# Reshaping a minibinder against a probable molybdenum cofactor guanylyltransferase

The starting design is a helical minibinder of 64 residues. Its target is a probable molybdenum cofactor guanylyltransferase from Epsilonproteobacteria bacterium 4484_20. All structures and outcomes here come from computer prediction, and real binding may differ.

Target sequence: MKHRMPAIIFAGGKSSRMGQDKALLPFGGFGTLAQYQYERLQKYFDEVYISTKEEKFDFKAPLIHDRYTVHSPLAGIVSVFETLKHDNVFILSVDAPFVDNSVITKLMEEDEAQYDTVIARTEDGLQPLCGIYKRSILTLAREQLQQNSHRLGYLLQQAKSHEVFFEDEMLFSNLNHLHEYEAACGQLT

Starting binder: SYKNLSPEEKEELAEKIAKAMKGHTPRQQGYILLGFGLEYKDNMMSAEDIKKVLDRATEIVKAQ

Structure prediction before any mutation:
Amino acid sequence: MKHRMPAIIFAGGKSSRMGQDKALLPFGGFGTLAQYQYERLQKYFDEVYISTKEEKFDFKAPLIHDRYTVHSPLAGIVSVFETLKHDNVFILSVDAPFVDNSVITKLMEEDEAQYDTVIARTEDGLQPLCGIYKRSILTLAREQLQQNSHRLGYLLQQAKSHEVFFEDEMLFSNLNHLHEYEAACGQLT
Amino acid sequence: SYKNLSPEEKEELAEKIAKAMKGHTPRQQGYILLGFGLEYKDNMMSAEDIKKVLDRATEIVKAQ
């Protein structure tokens, strides 16, 4: 049974840097990491969208265009709620391919009506692009964006944020460095 | 589901991965290998079989 809450893959970032846009790198049997993330999340969610500033993908998916010129995930969140009518969304960074259904399930189980957000946390810190965001944060997010303040930590401090702890740091690793890739290969075995 | 794979089935998967790796840089080949490994883990392949299949794919590519 799939979640009715939509999932939003955050694939924002500059596409002008050749070979540095990890959303477009081949991944498994898919032409891009973005397609891998899109296809796998469709197993768990009725609706999956990709948030991006540019149409840069070679596969068909529902896109949410970031309406703001500033490059920040805060602007991406505001654009999601200005585009969709849903009250709750699950947000995941395209760069976090290790977040699996166990993480998603635990975040959904910890959700309660009084929370504005339900966000993953490890010993190393908060994972703002892995969690549930609710429309109730939109006013705060717009005010912060208008003040040219872009840190999601500030938003989450002002909101009724619920942090869900995970011991395994590797679930939230991204593909930024070669040594992270080598560690990830070890985790598969 | 990738439970209980025969040796022939593992070889077929390794050949599929090797074909996907052909023509890519070593860095890109790493991402291809990782993505297949994650797919297999999500579909119930054992860690032991994942390692065997990915190592075999690498051997096939190096032999070409």

The binder engages mainly through helix 2. Its Q28, Y31, I32 and F36 lie along a target loop running from L25 to G29, and the backbones of Y31 and I32 hydrogen-bond with target G28. Binder L34 and L38 share a hydrophobic patch around target F27, F98 and L188. Binder G30 makes a backbone hydrogen bond to target Y181, D42 reaches target K43 and Y44, and K51 on helix 3 rests against target T189.

Each round makes substitutions in the template, the best design up to that point, and is judged against it.

## Round 1: I32E+L33R

I32E+L33R presumably makes the binder far inferior to the template at binding the target. The variant cannot be placed reliably, so its contacts are unknown. Binder I32 lies against target P26, where a charged glutamate may be costly to bury, while L33 has no lasting contact. The starting design remains the template.

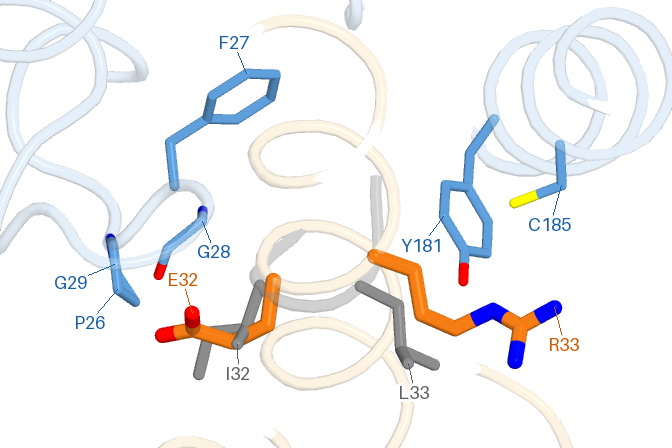
I32E+L33R overlaid on the earlier pose near target P26, F27 and G28, with old side chains gray, new ones orange and target residues blue. These views use one predicted model apiece and draw its polar contacts as dashes; the text follows the consensus of the predictions, so the two can differ.

## Round 2: E15Q+D42E

With E15Q+D42E, the binder is predicted to bind more tightly. Position 15, on helix 1, is off the interface before and after. The longer glutamate at 42 keeps the hydrogen bond to target Y44 but gives up the salt bridge with target K43, so the contacts do not explain the gain. Both substitutions enter the template.

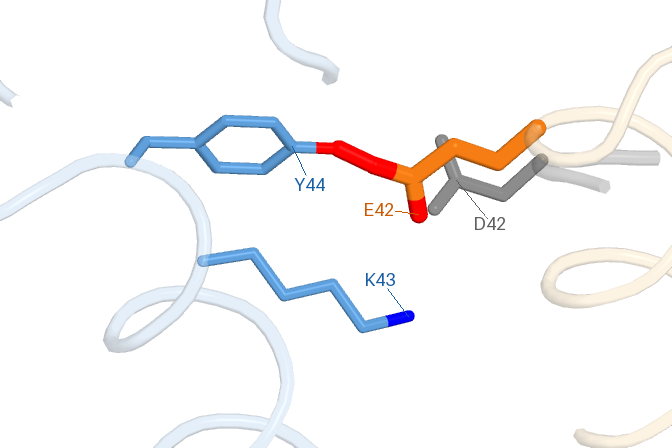
D42E beside target K43 and Y44.

## Round 3: Q28Y+I32H+F36H

Predicted binding deteriorates sharply with Q28Y+I32H+F36H, and no dependable pose emerges. Binder Q28 and I32 both meet target P26, while F36 covers target G28 and G29. Reshaping this whole face of the helix may spoil its fit to the loop, but no single substitution can be blamed. The template is unchanged.

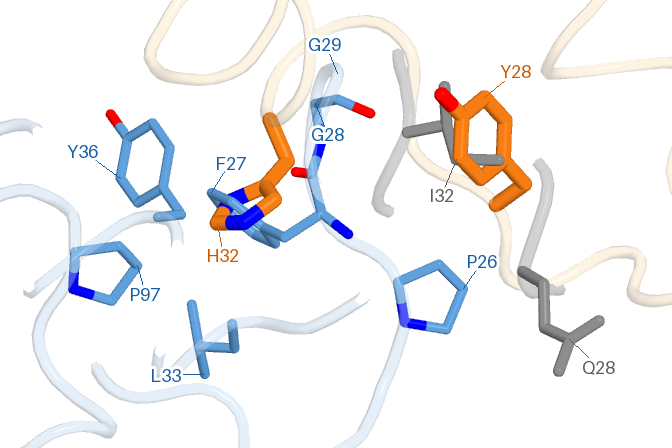
I32H and Q28Y overlaid on the earlier pose near target P26, F27, G28 and G29.

## Round 4: Y31I+E42Y+K51E

Owing to Y31I+E42Y+K51E, the modelled complex weakens greatly, and its arrangement becomes uncertain. Binder Y31 spans target L25, F27, L175 and Y181, a surface that isoleucine is probably too short to cover. The variant also replaces the side chains that meet target Y44 and T189, so the cause may be shared. It is set aside.

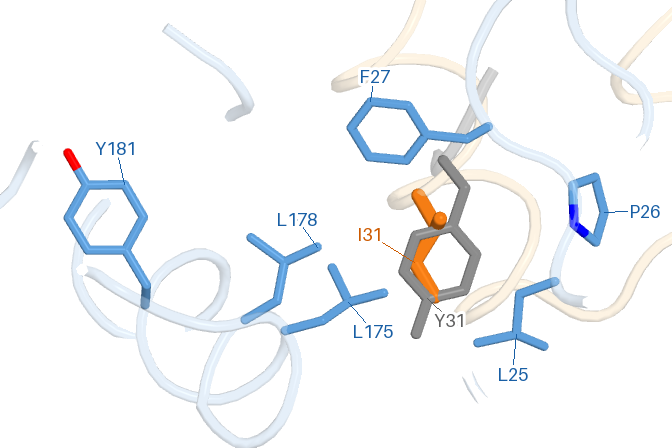
Y31I among target L25, F27, L175 and Y181.

## Round 5: Q28W+I32V+E42R

According to the prediction, Q28W+I32V+E42R makes the binder much worse at holding the target, with no reliable placement. Next to target P26, one side chain grows bulky and another shrinks. Arginine also reverses the charge of the residue that hydrogen-bonds to target Y44. Any of these could contribute, and none is kept.

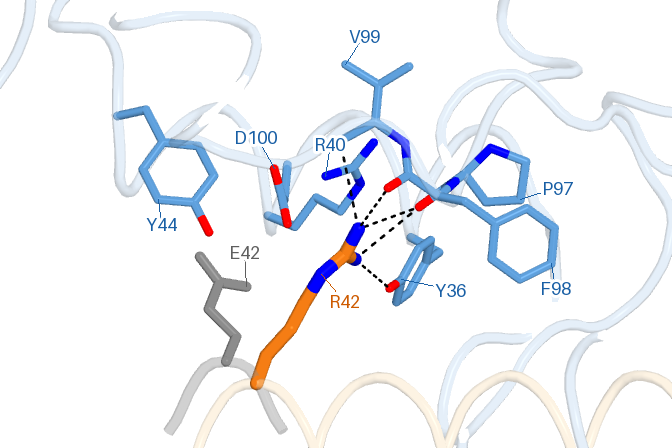
E42R near target Y36, R40 and Y44.

## Round 6: G30Q+Y31D

As a partner for the target, the G30Q+Y31D variant is presumably inferior to the template. Binder Q30 keeps the backbone hydrogen bond to target Y181 and adds contact with that residue, and binder R27 gains a hydrogen bond to the backbone of target L175.

However, D31 retains only target F27 and the backbone bond to G28, losing L25, L175 and Y181. The polar gain apparently cannot repay the loss of a broad aromatic surface, and the template stays.

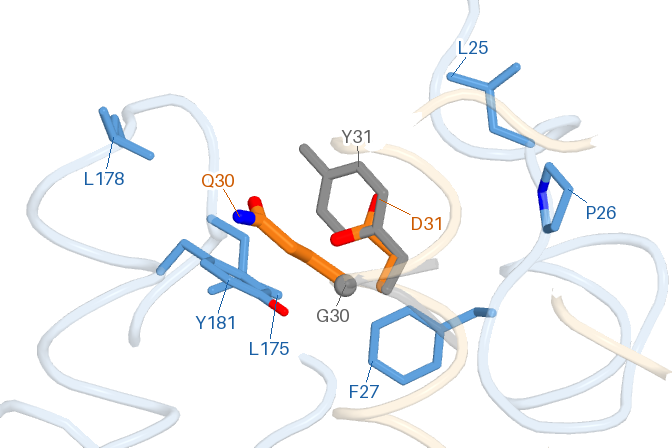
Y31D and G30Q near target L25, F27, L175 and Y181.

## Round 7: L34F+L38I

With L34F+L38I, the binder is expected to bind far more loosely, and its position is unresolved. Both binder leucines nestle against target F27, F98 and L188. Phenylalanine adds bulk, and isoleucine branches closer to the backbone, so this patch may need a particular shape as well as hydrophobicity. Both leucines stay.

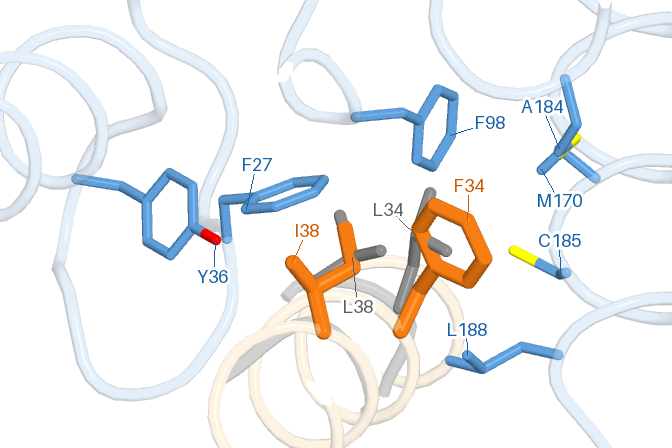
L34F and L38I near target F27, F98 and L188.

## Round 8: P7Q+I32H+E39Q

Predicted binding improves with P7Q+I32H+E39Q. Binder H32 keeps isoleucine's contact with target P26, extends to F27 and G29, and hydrogen-bonds to the backbone of G28 and G29. Binder Q39 rests against target Y36, which glutamate only grazed, and also bonds to the G28 backbone. Position 7 remains away from the target.

Glycines leave a loop's backbone accessible, which plausibly suits histidine and glutamine, both able to donate and accept hydrogen bonds. The failure in round 3 was therefore not a verdict on H32 alone. All three substitutions enter the template.

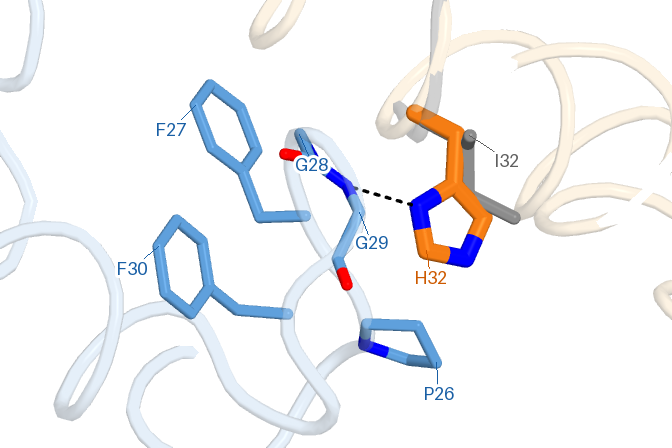
I32H beside target P26, F27, G28 and G29.

## Round 9: F36W+K41M

The modelled complex weakens greatly under F36W+K41M, leaving no trustworthy pose. Binder F36 lies over target G28 and G29, where the larger tryptophan may not fit. Binder K41 only brushes target L188, though an effect of methionine cannot be excluded. The template stands.

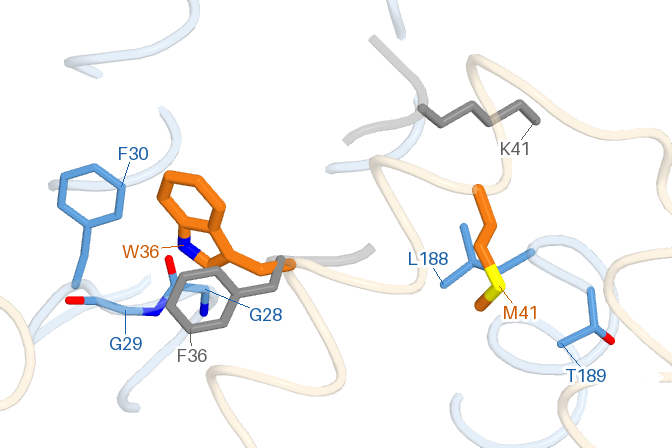
F36W and K41M overlaid on the earlier pose near target G28, G29 and L188.

## Round 10: G35V+L38I

The prediction has G35V+L38I making the binder much worse at holding the target, again without a settled pose. Binder G35 sits close to target F27, G28 and Y36, so valine may prop the helix away. L38I has now appeared in two poor variants, which casts suspicion on it without isolating it. Neither substitution is kept.

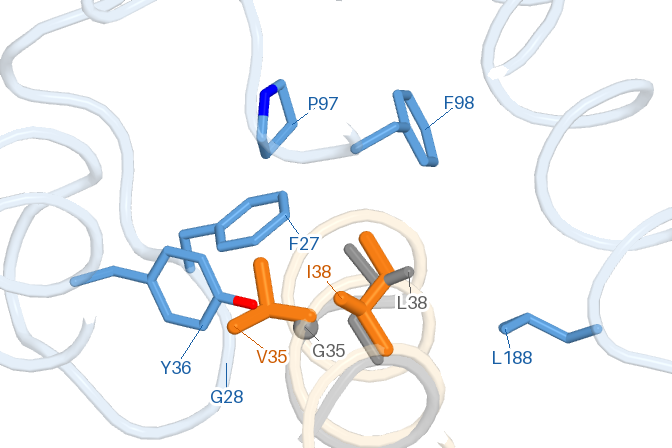
L38I and G35V overlaid on the earlier pose near target F27, G28, Y36 and F98.

## Round 11: L34M+L38Y

For binding the target, L34M+L38Y presumably leaves the binder far inferior to the template. Binder M34 keeps target F27, F98 and Y181 but loses A184 and L188. Binder Y38 keeps only F98, losing F27, P97 and L188.

Elsewhere, binder G30 loses its bond to target Y181, and E42 and K51 lose their packing against target Y44 and T189. This suggests that a poor fit in the hydrophobic patch shifts the whole binder. The leucines remain.

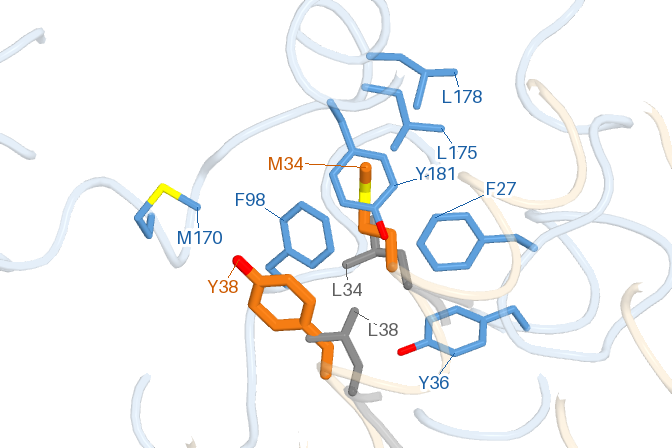
L34M and L38Y near target F27, Y36, F98 and Y181.

## Round 12: H24V+H32S+F36V

With H24V+H32S+F36V, the binder is predicted to bind far more loosely and cannot be positioned with confidence. Binder H24, in the loop before helix 2, touches target P26, while H32 and F36 cover the stretch from there to G29. Trading these rings for small side chains probably leaves the target loop poorly covered. The template is retained.

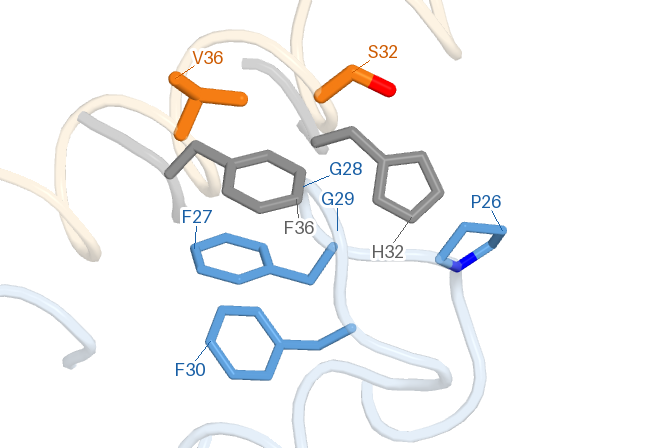
H32S and F36V near target P26, F27, G28 and G29.

## Round 13: H32I+G37K

Computed binding deteriorates steeply with H32I+G37K. Binder I32 keeps target P26 and a backbone bond to G28 but loses histidine's hold on F27 and G29. Binder G37 grazes target L188, whereas lysine finds no stable partner.

The backbone bonds from binder G30 to target Y181 and from binder Y31 to target G28 also disappear, as does the packing of E42 against target Y44. The helix seems less well seated, and the variant is dropped.

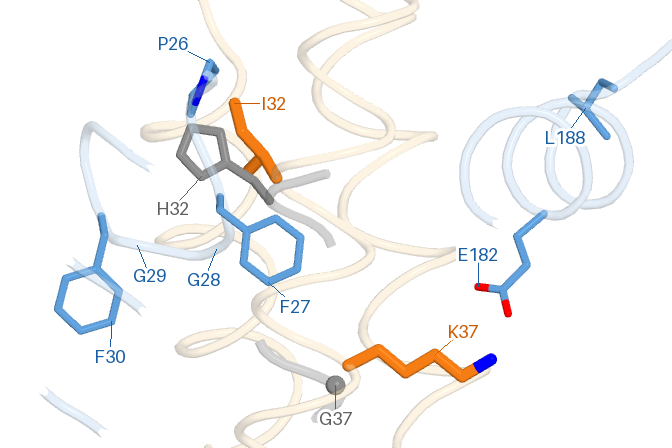
H32I and G37K near target P26, G28, G29 and L188.

## Round 14: H32F+K51Y

Owing to H32F+K51Y, the complex is expected to weaken greatly, and no pose is convincing. Phenylalanine offers a ring at binder position 32, but that ring cannot hydrogen-bond to the backbone of target G28 or G29. This may matter, although tyrosine also replaces the lysine against target T189. The template stays.

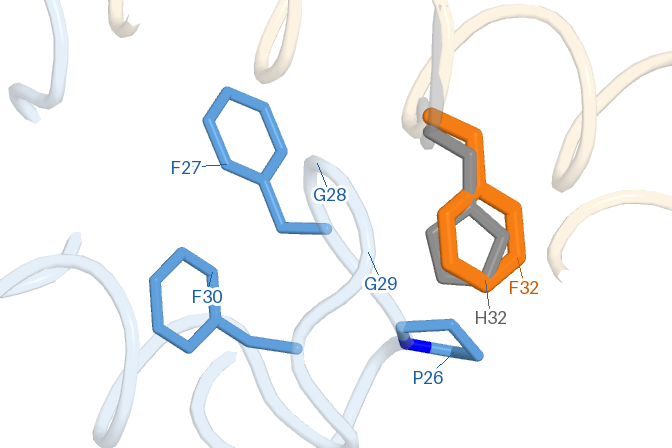
H32F beside target P26, F27, G28 and G29.

## Round 15: H32I+Q39E

According to the prediction, H32I+Q39E makes the binder worse at holding the target. Binder I32 falls back to target P26 and the backbone bond with G28, while E39 loses both G28 and Y36. Binder R27 gains contact with target M18, and E42 loses its packing against target Y44.

This variant undoes round 8 except for P7Q, so the earlier gain probably comes from H32, Q39 or both. They stay in the template.

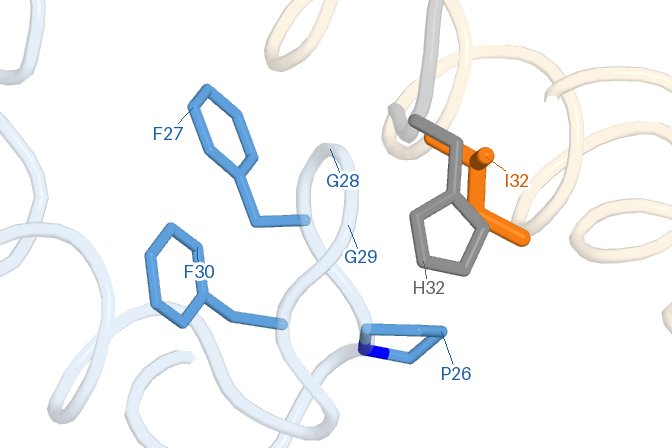
H32I beside target P26, F27, G28 and G29.

## Round 16: A20L+A47L

A20L+A47L presumably makes the binder far inferior to the template in its grip on the target. Binder A20, on helix 1, skims target G29, and A47, on helix 3, skims target L188 and T189. The new L20 makes no lasting contact, and L47 only brushes target Q187 and L188.

Meanwhile, binder G30 and L34 lose target Y181, and E42 no longer rests against target Y44. The added bulk may disturb the binder's fold or seating, so the alanines remain.

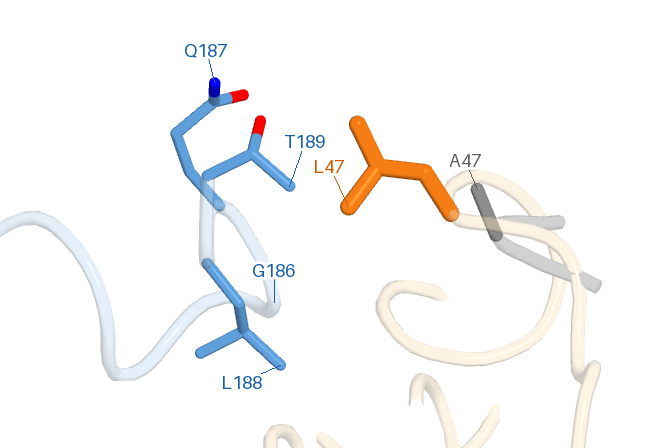
A47L near target Q187, L188 and T189.

## Round 17: I17A+Q28E

With I17A+Q28E, the binder is expected to bind more tightly. Position 17, on helix 1, is off the interface either way, and binder E28 touches target P26 just as glutamine does. Binder E42 and K51 even lose their packing against target Y44 and T189. The contacts offer no explanation for the gain, and both substitutions enter the template.

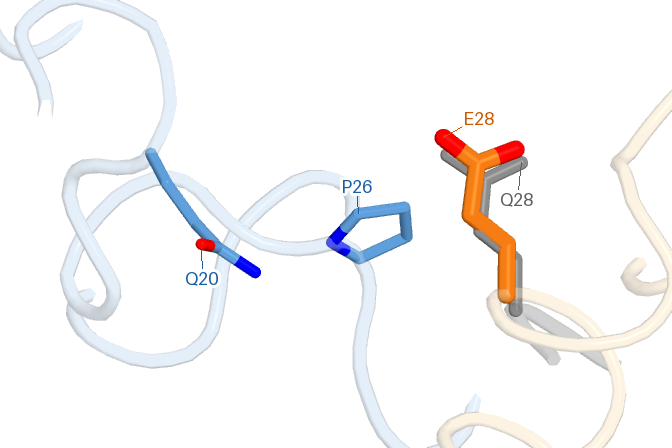
Q28E near target Q20 and P26.

## Round 18: L33M+E42R

Predicted binding deteriorates severely with L33M+E42R, and the pose becomes unreliable. Binder L33 has no lasting target contact, whereas E42 hydrogen-bonds to target Y44. Arginine cannot accept a hydrogen bond as glutamate can, and it may be repelled by nearby target R40. Round 5 fits this reading, though E42R is never tested alone. The template is unchanged.

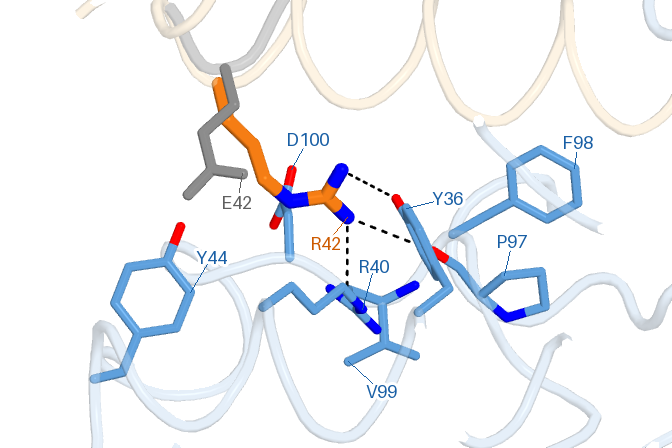
E42R near target Y36, R40 and Y44.

## The resulting design

The best design is the round 17 template, carrying P7Q+E15Q+I17A+Q28E+I32H+E39Q+D42E. It is predicted to bind far better than the starting design, and its interface is modelled with confidence.

Final binder: SYKNLSQEEKEELAQKAAKAMKGHTPREQGYHLLGFGLQYKENMMSAEDIKKVLDRATEIVKAQ

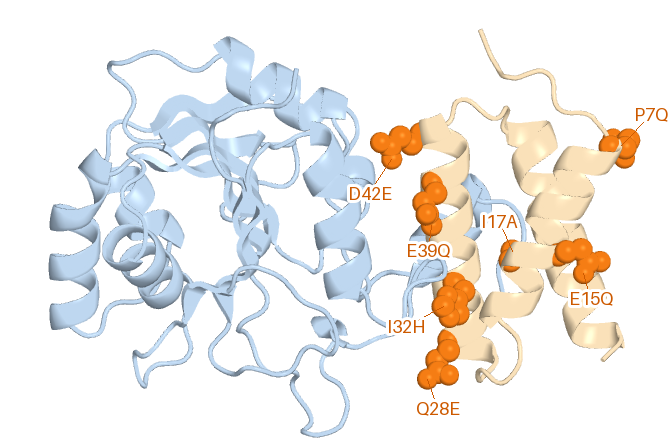
The whole final complex, with the target pale blue, the binder pale orange and side chains that differ from the start as orange spheres.

## What this target wants

The predictions favor a helix that combines hydrophobic contact with hydrogen bonds to the target's L25 to G29 loop. Histidine at binder position 32 and glutamine at 39 supply bonds to that loop's backbone. Binder F36 covers the loop's glycines, while H24 and E28 meet target P26.

For the hydrophobic surface, the predictions favor tyrosine at binder position 31, against target L25, F27, L175 and L178. They also favor leucines at 34 and 38, against target F27 and F98, with L38 reaching P97. At the edge, glutamate at 42 provides a hydrogen bond to target Y44.

Variants are predicted to fare worse when they shrink binder Y31, replace either leucine, resize F36, give up H32 or put arginine at 42. The same holds for those that add bulk at binder G35, G37, A20 or A47. Because every round combines substitutions, these preferences for individual positions remain inferences.